The target is a bacterial addiction module antitoxin, with the sequence MTYQVEFTKKAFKQLGKLSKDLQQKIKTKVQELADNPRHSGVVKLENSDDRYRIRIGDYRVLYEIEDDLLIVSVIRVGHRRDVYRNE

The starting binder is a nanobody, numbered sequentially along its chain: QVQLVESGGGSVQAGGSLRLSCAASGYDVFFLGLGWFRQAPGKEREGVAALNGITGSTYYADSVKGRFTVSLDNAKNTVYLQMNSLKPEDTALYYCAASPRGRPDLLTPGTYDYWGQGTQVTVSA

Backbone model:
Amino acid sequence: MTYQVEFTKKAFKQLGKLSKDLQQKIKTKVQELADNPRHSGVVKLENSDDRYRIRIGDYRVLYEIEDDLLIVSVIRVGHRRDVYRNE
Amino acid sequence: QVQLVESGGGSVQAGGSLRLSCAASGYDVFFLGLGWFRQAPGKEREGVAALNGITGSTYYADSVKGRFTVSLDNAKNTVYLQMNSLKPEDTALYYCAASPRGRPDLLTPGTYDYWGQGTQVTVSA
């Protein structure tokens, strides 16, 4: 079962600020989410029913899963020190 | 910002074929939902075909199913619309559109944030 993957406006802006090399690594990870958004490399975030993250070096991709619609929504992309902060 | 430039429009006889191209810049098309829309004079803009760059899933309006094929060339950052068995009713200004918010309803204009200027397709009886 394949999930549709999307980026919020905020996450899309954050993606555009990253190096091309990092964007390429994110492409690979995002395709994995479409196939299995809960694969073994994923961590579910505490105090959130629907938030998860994947790791790429010091960077994180935070996302939410909507199983009823088969949607993965990437909500933030950034360095581990910044990505968890309130806006 | 995503920039989109359409090309490949022109005039053909009914039954003919055309291939439209949409070259994207500013972002990798992989991260985008991509759609083709058309607008005939006096009519509302309507969805024709769409593609999710991440999943490769394609979507078509009923009026074009079996005749049109949307595809993606990641190396050229370009999306294509192959139009076969063209009819006079296909005459319109064709637009390419892109959105980071790929949704199941990729044929709805309101889903899209970025638009090209359009390329004219004219099909003679």

Every structure here is computed, and every change in binding reflects a model's prediction for that variant's interface rather than a measurement.

## Step 1: P104G

The substitution modeled here is P104G in the binder's CDR3, and it appears to leave binding unaffected. The proline rests against target I71, whereas glycine makes no lasting contact. Elsewhere, binder Y27 reaches target L15 while a few CDR1 and CDR2 contacts slip. The I71 contact looks dispensable, but the starting design remains the incumbent.

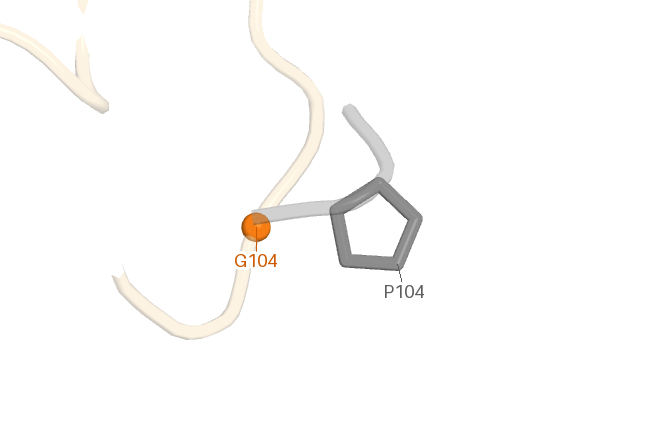
P104G with the old binder laid onto the new pose and no target residue close enough to draw; close-ups show the old side chain gray, the new one orange and target residues blue. These views use one predicted model apiece and draw its polar contacts as dashes; a bond that most other predictions lack is treated as absent in the text.

## Step 2: F30W

Between F30W in CDR1 and the incumbent, the predicted advantage goes to the incumbent. Phenylalanine lies across target helix residues K27 and Q31; tryptophan keeps only K27. Despite some new contacts elsewhere, binder V2 leaves target F12, and binder Y27 loses its hydrogen bond to the F12 backbone. The larger ring may shift how the loop sits.

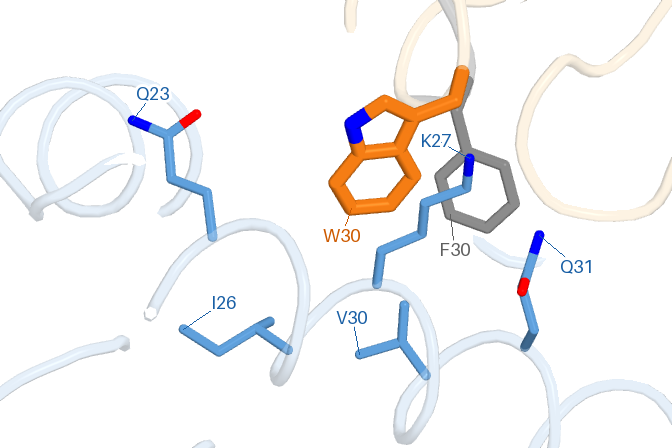
F30W beside target Q23, I26, K27, V30 and Q31.

## Step 3: P100V

Evaluated next is P100V in CDR3, which hurts predicted binding. The proline leans on target F12 and forms a main-chain hydrogen bond with target F7. The valine variant has no reliable pose, so I can only infer that proline's ring holds the backbone in shape for that bond.

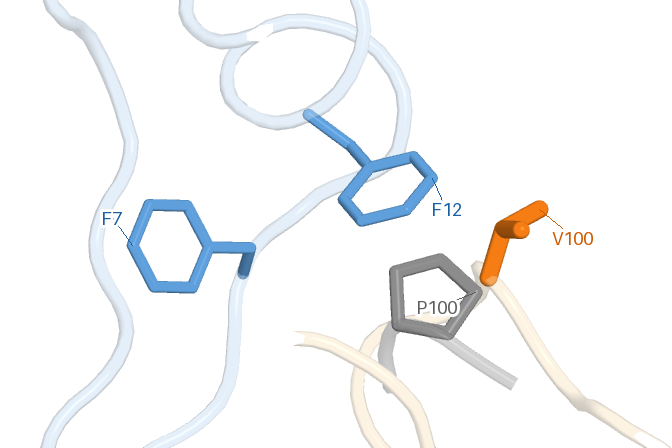
P100V with target F7 and F12.

## Step 4: P100L

If P100L goes in, the incumbent is expected to remain the better binder. Again the model cannot place the nanobody with confidence. Leucine, like valine, is hydrophobic, so that property alone seems insufficient to replace proline against target F7 and F12.

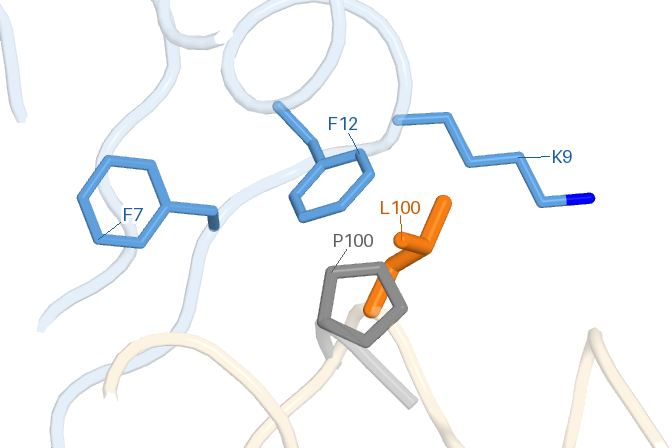
P100L with target F7, K9 and F12.

## Step 5: Y59S

Y59S in CDR2 appears inconsequential for predicted binding. The short serine gives up tyrosine's hydrogen bond to target Q4, while binder D113 picks up a salt bridge to target K9. Binder N52 and S57 also bond to Q4, which may make the tyrosine expendable. The incumbent stays.

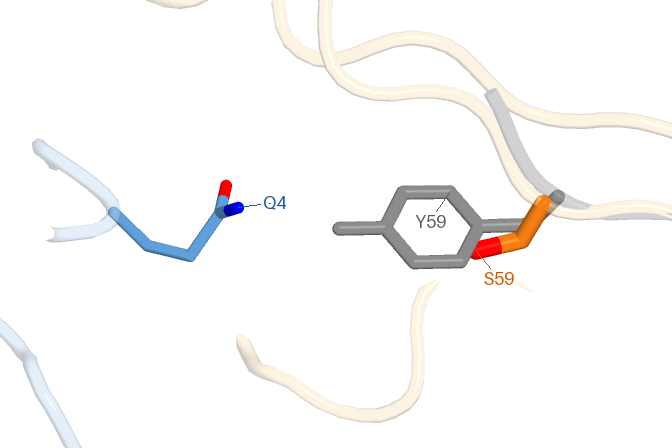
Y59S near target Q4.

## Step 6: D28N

D28N in CDR1 is likely a setback for predicted binding. The aspartate forms a salt bridge with target K27; asparagine has nearly the same shape but no charge. No trustworthy pose emerges, though so small a substitution points to the charge as what matters.

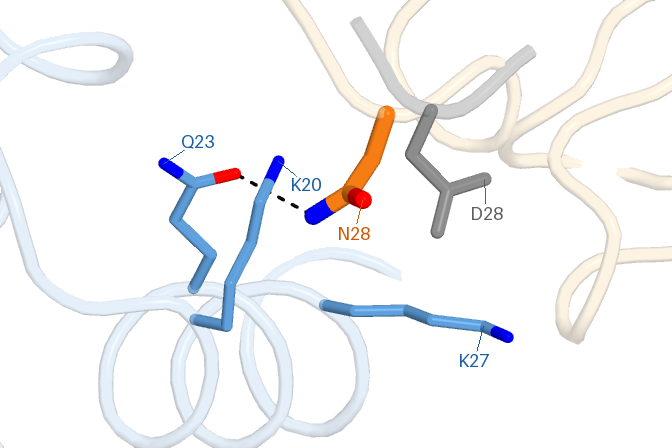
D28N with target K20, Q23 and K27.

## Step 7: F30K and S57H

Modeled together, F30K in CDR1 and S57H in CDR2 appear to impair binding severely. In the incumbent, the phenylalanine covers target K27 and Q31, and the serine hydrogen-bonds to target Q4. Lysine could repel K27 and histidine could crowd Q4, but the pose is uncertain and neither substitution can be singled out.

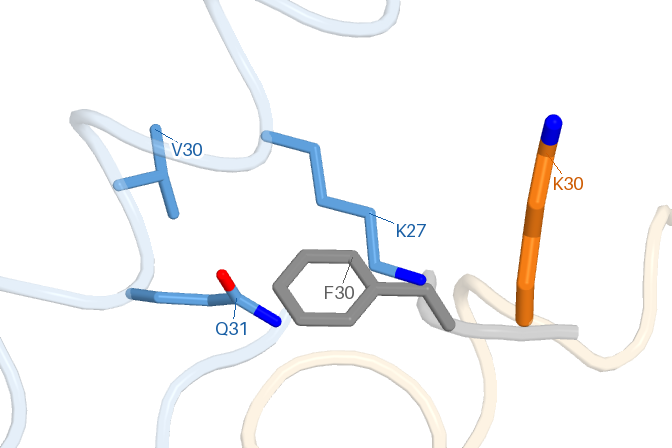
F30K with target K27, V30 and Q31.

## Step 8: D113N

Comparing D113N in CDR3 with the incumbent, the prediction favors the incumbent. The aspartate only grazes target K9, and the variant cannot be docked convincingly. So faint a contact hardly explains the result, although a longer-range attraction to the lysine may be lost.

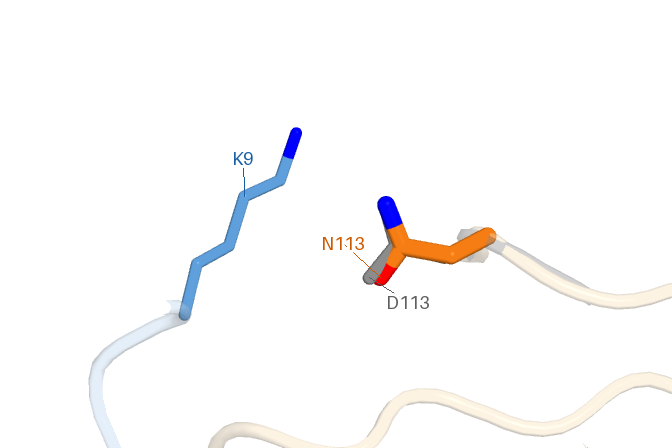
D113N near target K9, with the variant laid onto the earlier design's pose.

## Step 9: G102A and T108S

The next evaluation pairs G102A and T108S, both in CDR3, and they help predicted binding greatly. The glycine only brushes target E6, whereas the alanine makes a backbone hydrogen bond to it. Binder R101 trades an unfavorable approach to target K9 for a salt bridge with E6, and binder P100 now nestles against target F7.

Alanine may steady the loop along the target strand. Position 108 has no persistent contact before or after, but the pair is never separated, so the credit is shared. This variant becomes the incumbent.

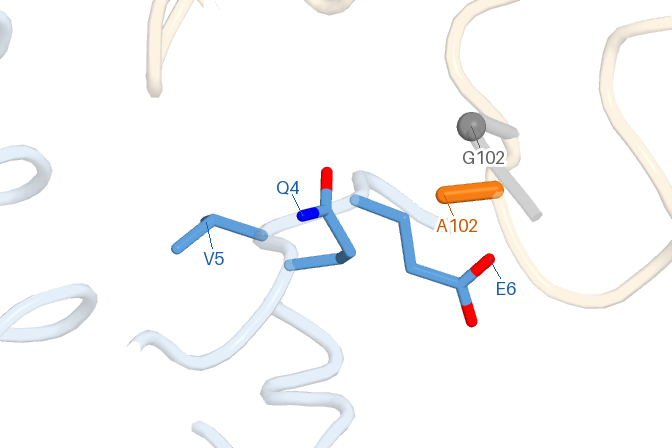
G102A with target Q4, V5 and E6.

## Step 10: Y59R and Y114P

With Y59R in CDR2 and Y114P in CDR3, the incumbent is expected to be much the better binder. Arginine drops the hydrogen bond to target Q4, and proline loses a glancing contact with target F12. Neither loss accounts for so large an effect, since Y59S also gave up that bond. The new charge or a proline-distorted CDR3 could be responsible.

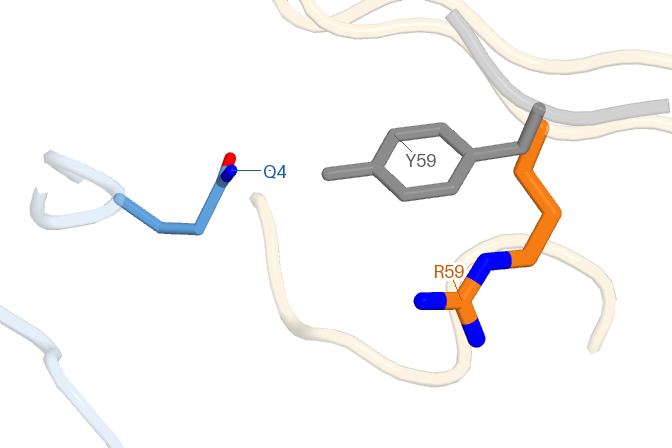
Y59R near target Q4.

## Step 11: N52I

N52I in CDR2 appears beneficial to predicted binding. Asparagine hydrogen-bonds to target Q4, while isoleucine makes van der Waals contact with it. With other polar partners available to Q4, a nonpolar neighbor may be cheaper to bury here. N52I is carried into the new incumbent.

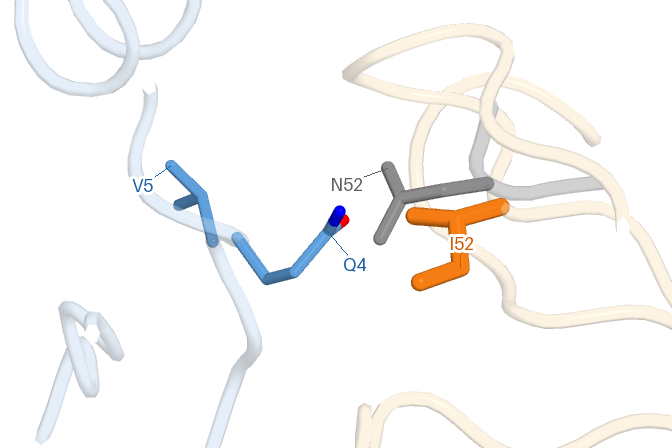
N52I with target Q4 and V5.

## Step 12: F31M and R103K

F31M in CDR1 with R103K in CDR3 is likely a major setback for predicted binding. The phenylalanine sits in a largely hydrophobic pocket of target F7, L15, Q23, I26 and K27. The arginine lies against target I71 and bridges to target E6 and E66. Methionine lacks the flat ring, and lysine the broad guanidinium group, but no dependable pose shows which matters more.

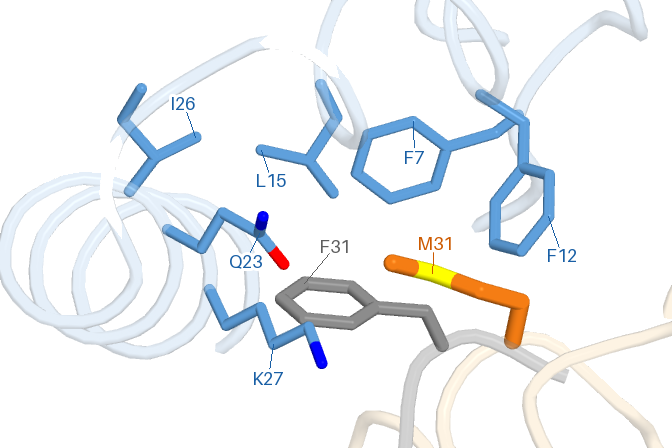
F31M among target F7, F12, L15, Q23, I26 and K27.

## Step 13: S99G

The model now takes S99G in CDR3, and it appears to enhance binding. Neither serine nor glycine holds a target contact, so the effect is presumably indirect, perhaps from extra room or backbone freedom beside binder P100. Binder Y27 gains a hydrogen bond to the backbone of target G16, binder I54 a backbone hydrogen bond to target Q31, and binder Y114 settles against target F12. A few other packing contacts lapse. This variant takes over as incumbent.

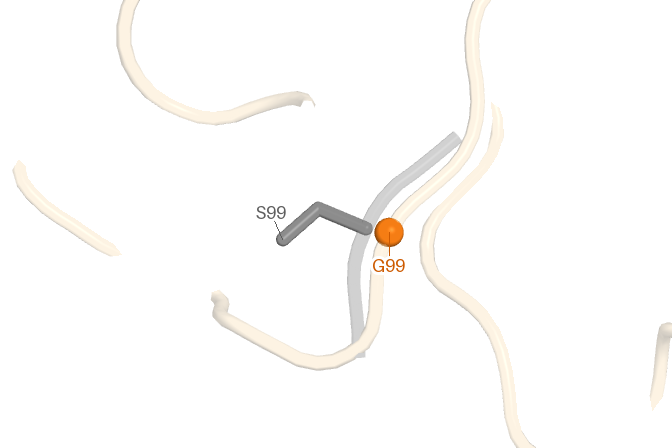
S99G, with no target residue close enough to draw.

## Step 14: F30E and I52Y

Set against F30E in CDR1 plus I52Y in CDR2, the incumbent has the predicted advantage. Glutamate gives up target Q31 but forms a salt bridge with target K27 and a hydrogen bond to target Q24. Tyrosine lies against target Q4 and V5, where isoleucine by now only skims Q4.

However, binder D28 switches its salt bridge from target K27 to K20, and binder F31 loses target F7. The new contacts seem to displace better ones, though the cost cannot be assigned to either substitution.

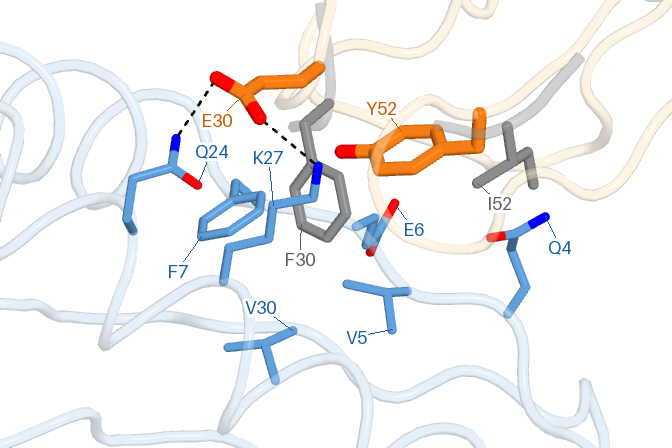
F30E and I52Y with target Q4, V5, E6, F7, Q24, K27 and V30.

## Step 15: F31D

Evaluated alone, F31D in CDR1 hurts predicted binding badly. The variant has no credible pose. Aspartate removes the ring from the pocket lined by target F7, L15 and I26, and would put a charge there instead, a penalty that nearby target K27 presumably cannot offset.

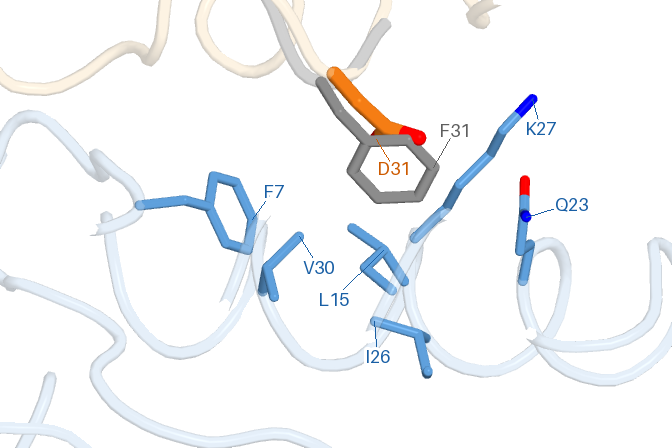
F31D with target F7, L15, Q23, I26, K27 and V30, the variant laid onto the earlier design's pose.

## Step 16: D28Y

Should D28Y go into CDR1, the incumbent is expected to bind far better than the variant. Tyrosine exchanges the salt bridge to target K27 for packing against target Q23, and binder Y27 loses its bond to the backbone of target G16. Together with D28N, this suggests the position needs its negative charge.

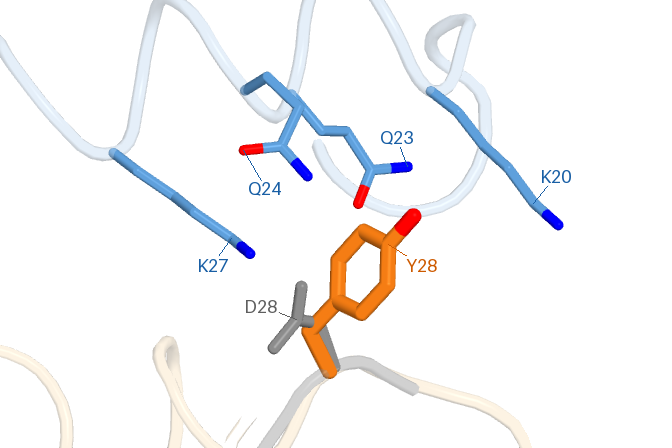
D28Y with target K20, Q23, Q24 and K27.

## Step 17: T55S and R103K

T55S in CDR2 with R103K in CDR3 appears strongly detrimental to predicted binding. Serine keeps threonine's hydrogen bond to target Q4 but loses contact with target T2. Lysine still touches target E6, yet forms neither of arginine's salt bridges to E6 and E66. Binder F31 and I54 also shed contacts. Both variants carrying R103K fare badly, which casts suspicion on it, but it is never tested alone.

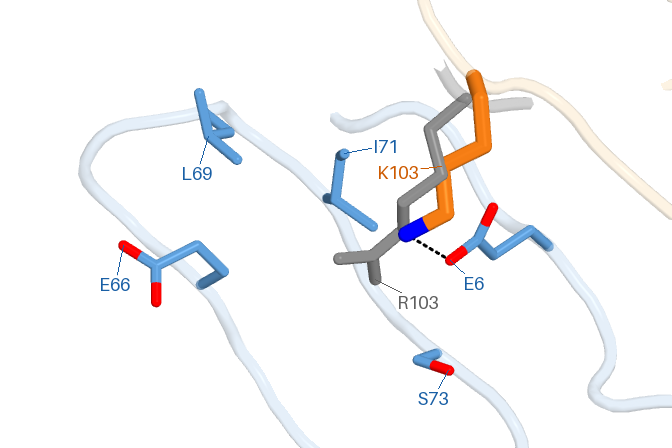
R103K with target E6, E66, L69, I71 and S73.

## Step 18: R101Q

R101Q in CDR3 is likely a large setback for predicted binding. Arginine lies along target E6 and pairs with its charge, while neutral glutamine makes only marginal contact with target V5 and E6. Binder I54 also lets go of target Q31, and binder Y59 of target Q4. The salt bridge probably helps seat the whole nanobody.

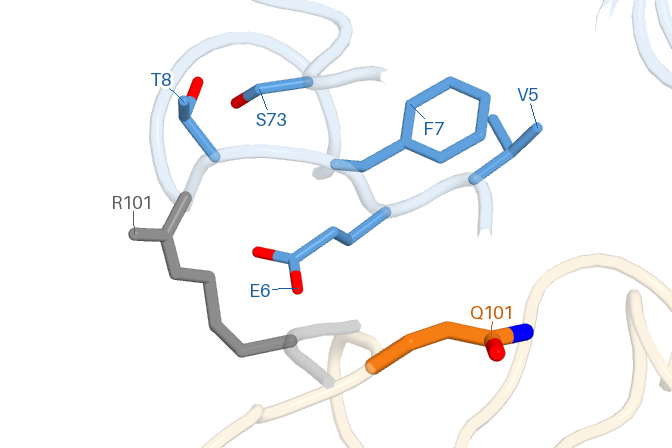
R101Q with target V5, E6, F7, T8 and S73.

## Step 19: P100L

P100L is modeled again, now on the current incumbent, and it appears to impair binding severely. This time there is a pose to inspect. Leucine touches target K9 and F12 but loses both the packing and the main-chain hydrogen bond with target F7, and binder Y114 comes off F12. That supports the idea that proline matters for backbone geometry.

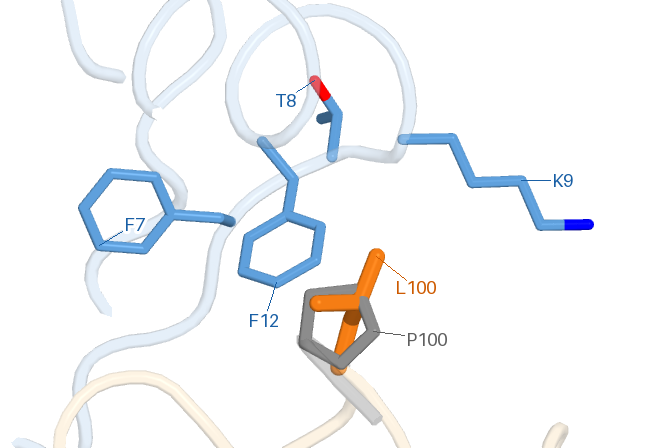
P100L with target F7, T8, K9 and F12.

## What the target wants

The best design is the incumbent from step 13, carrying N52I, S99G, G102A and T108S. It has a confidently modeled interface and is predicted to bind far better than the start. Its sequence is QVQLVESGGGSVQAGGSLRLSCAASGYDVFFLGLGWFRQAPGKEREGVAALIGITGSTYYADSVKGRFTVSLDNAKNTVYLQMNSLKPEDTALYYCAAGPRARPDLLSPGTYDYWGQGTQVTVSA

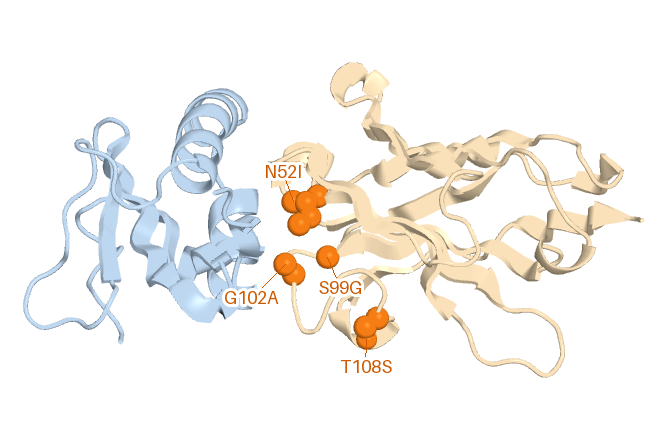
The final complex, with the target pale blue, the binder pale orange and side chains that differ from the start as orange spheres.

Along the target's helical face, the predictions favor an aromatic CDR1 with a well-placed acid. Binder F31 fills the pocket around target F7, L15 and I26, binder F30 covers target K27 and Q31, and binder D28 pairs with K27. Binder Y27 and L32 meet target F12, though neither is varied here.

Along the target's strands, they favor a precisely shaped, positively charged CDR3. That means glycine at 99, proline at 100 against target F7, and arginines at 101 and 103 facing the acidic patch of target E6 and E66, with alanine at 102 introduced alongside serine at 108. In CDR2, they favor isoleucine at 52, with binder T55 and S57 bonding to target Q4 and binder I54 against target V5 and V30. The side chains of binder Y59 and P104 look dispensable, at least in the starting design.

The predictions disfavor removing the charge at binder 28, 101 or 113, replacing P100, putting an acid at 31 or enlarging the ring at 30. Lysine at 103 is suspect too. New contacts seem to offer little when they cost the hold on target F7, E6 or K27.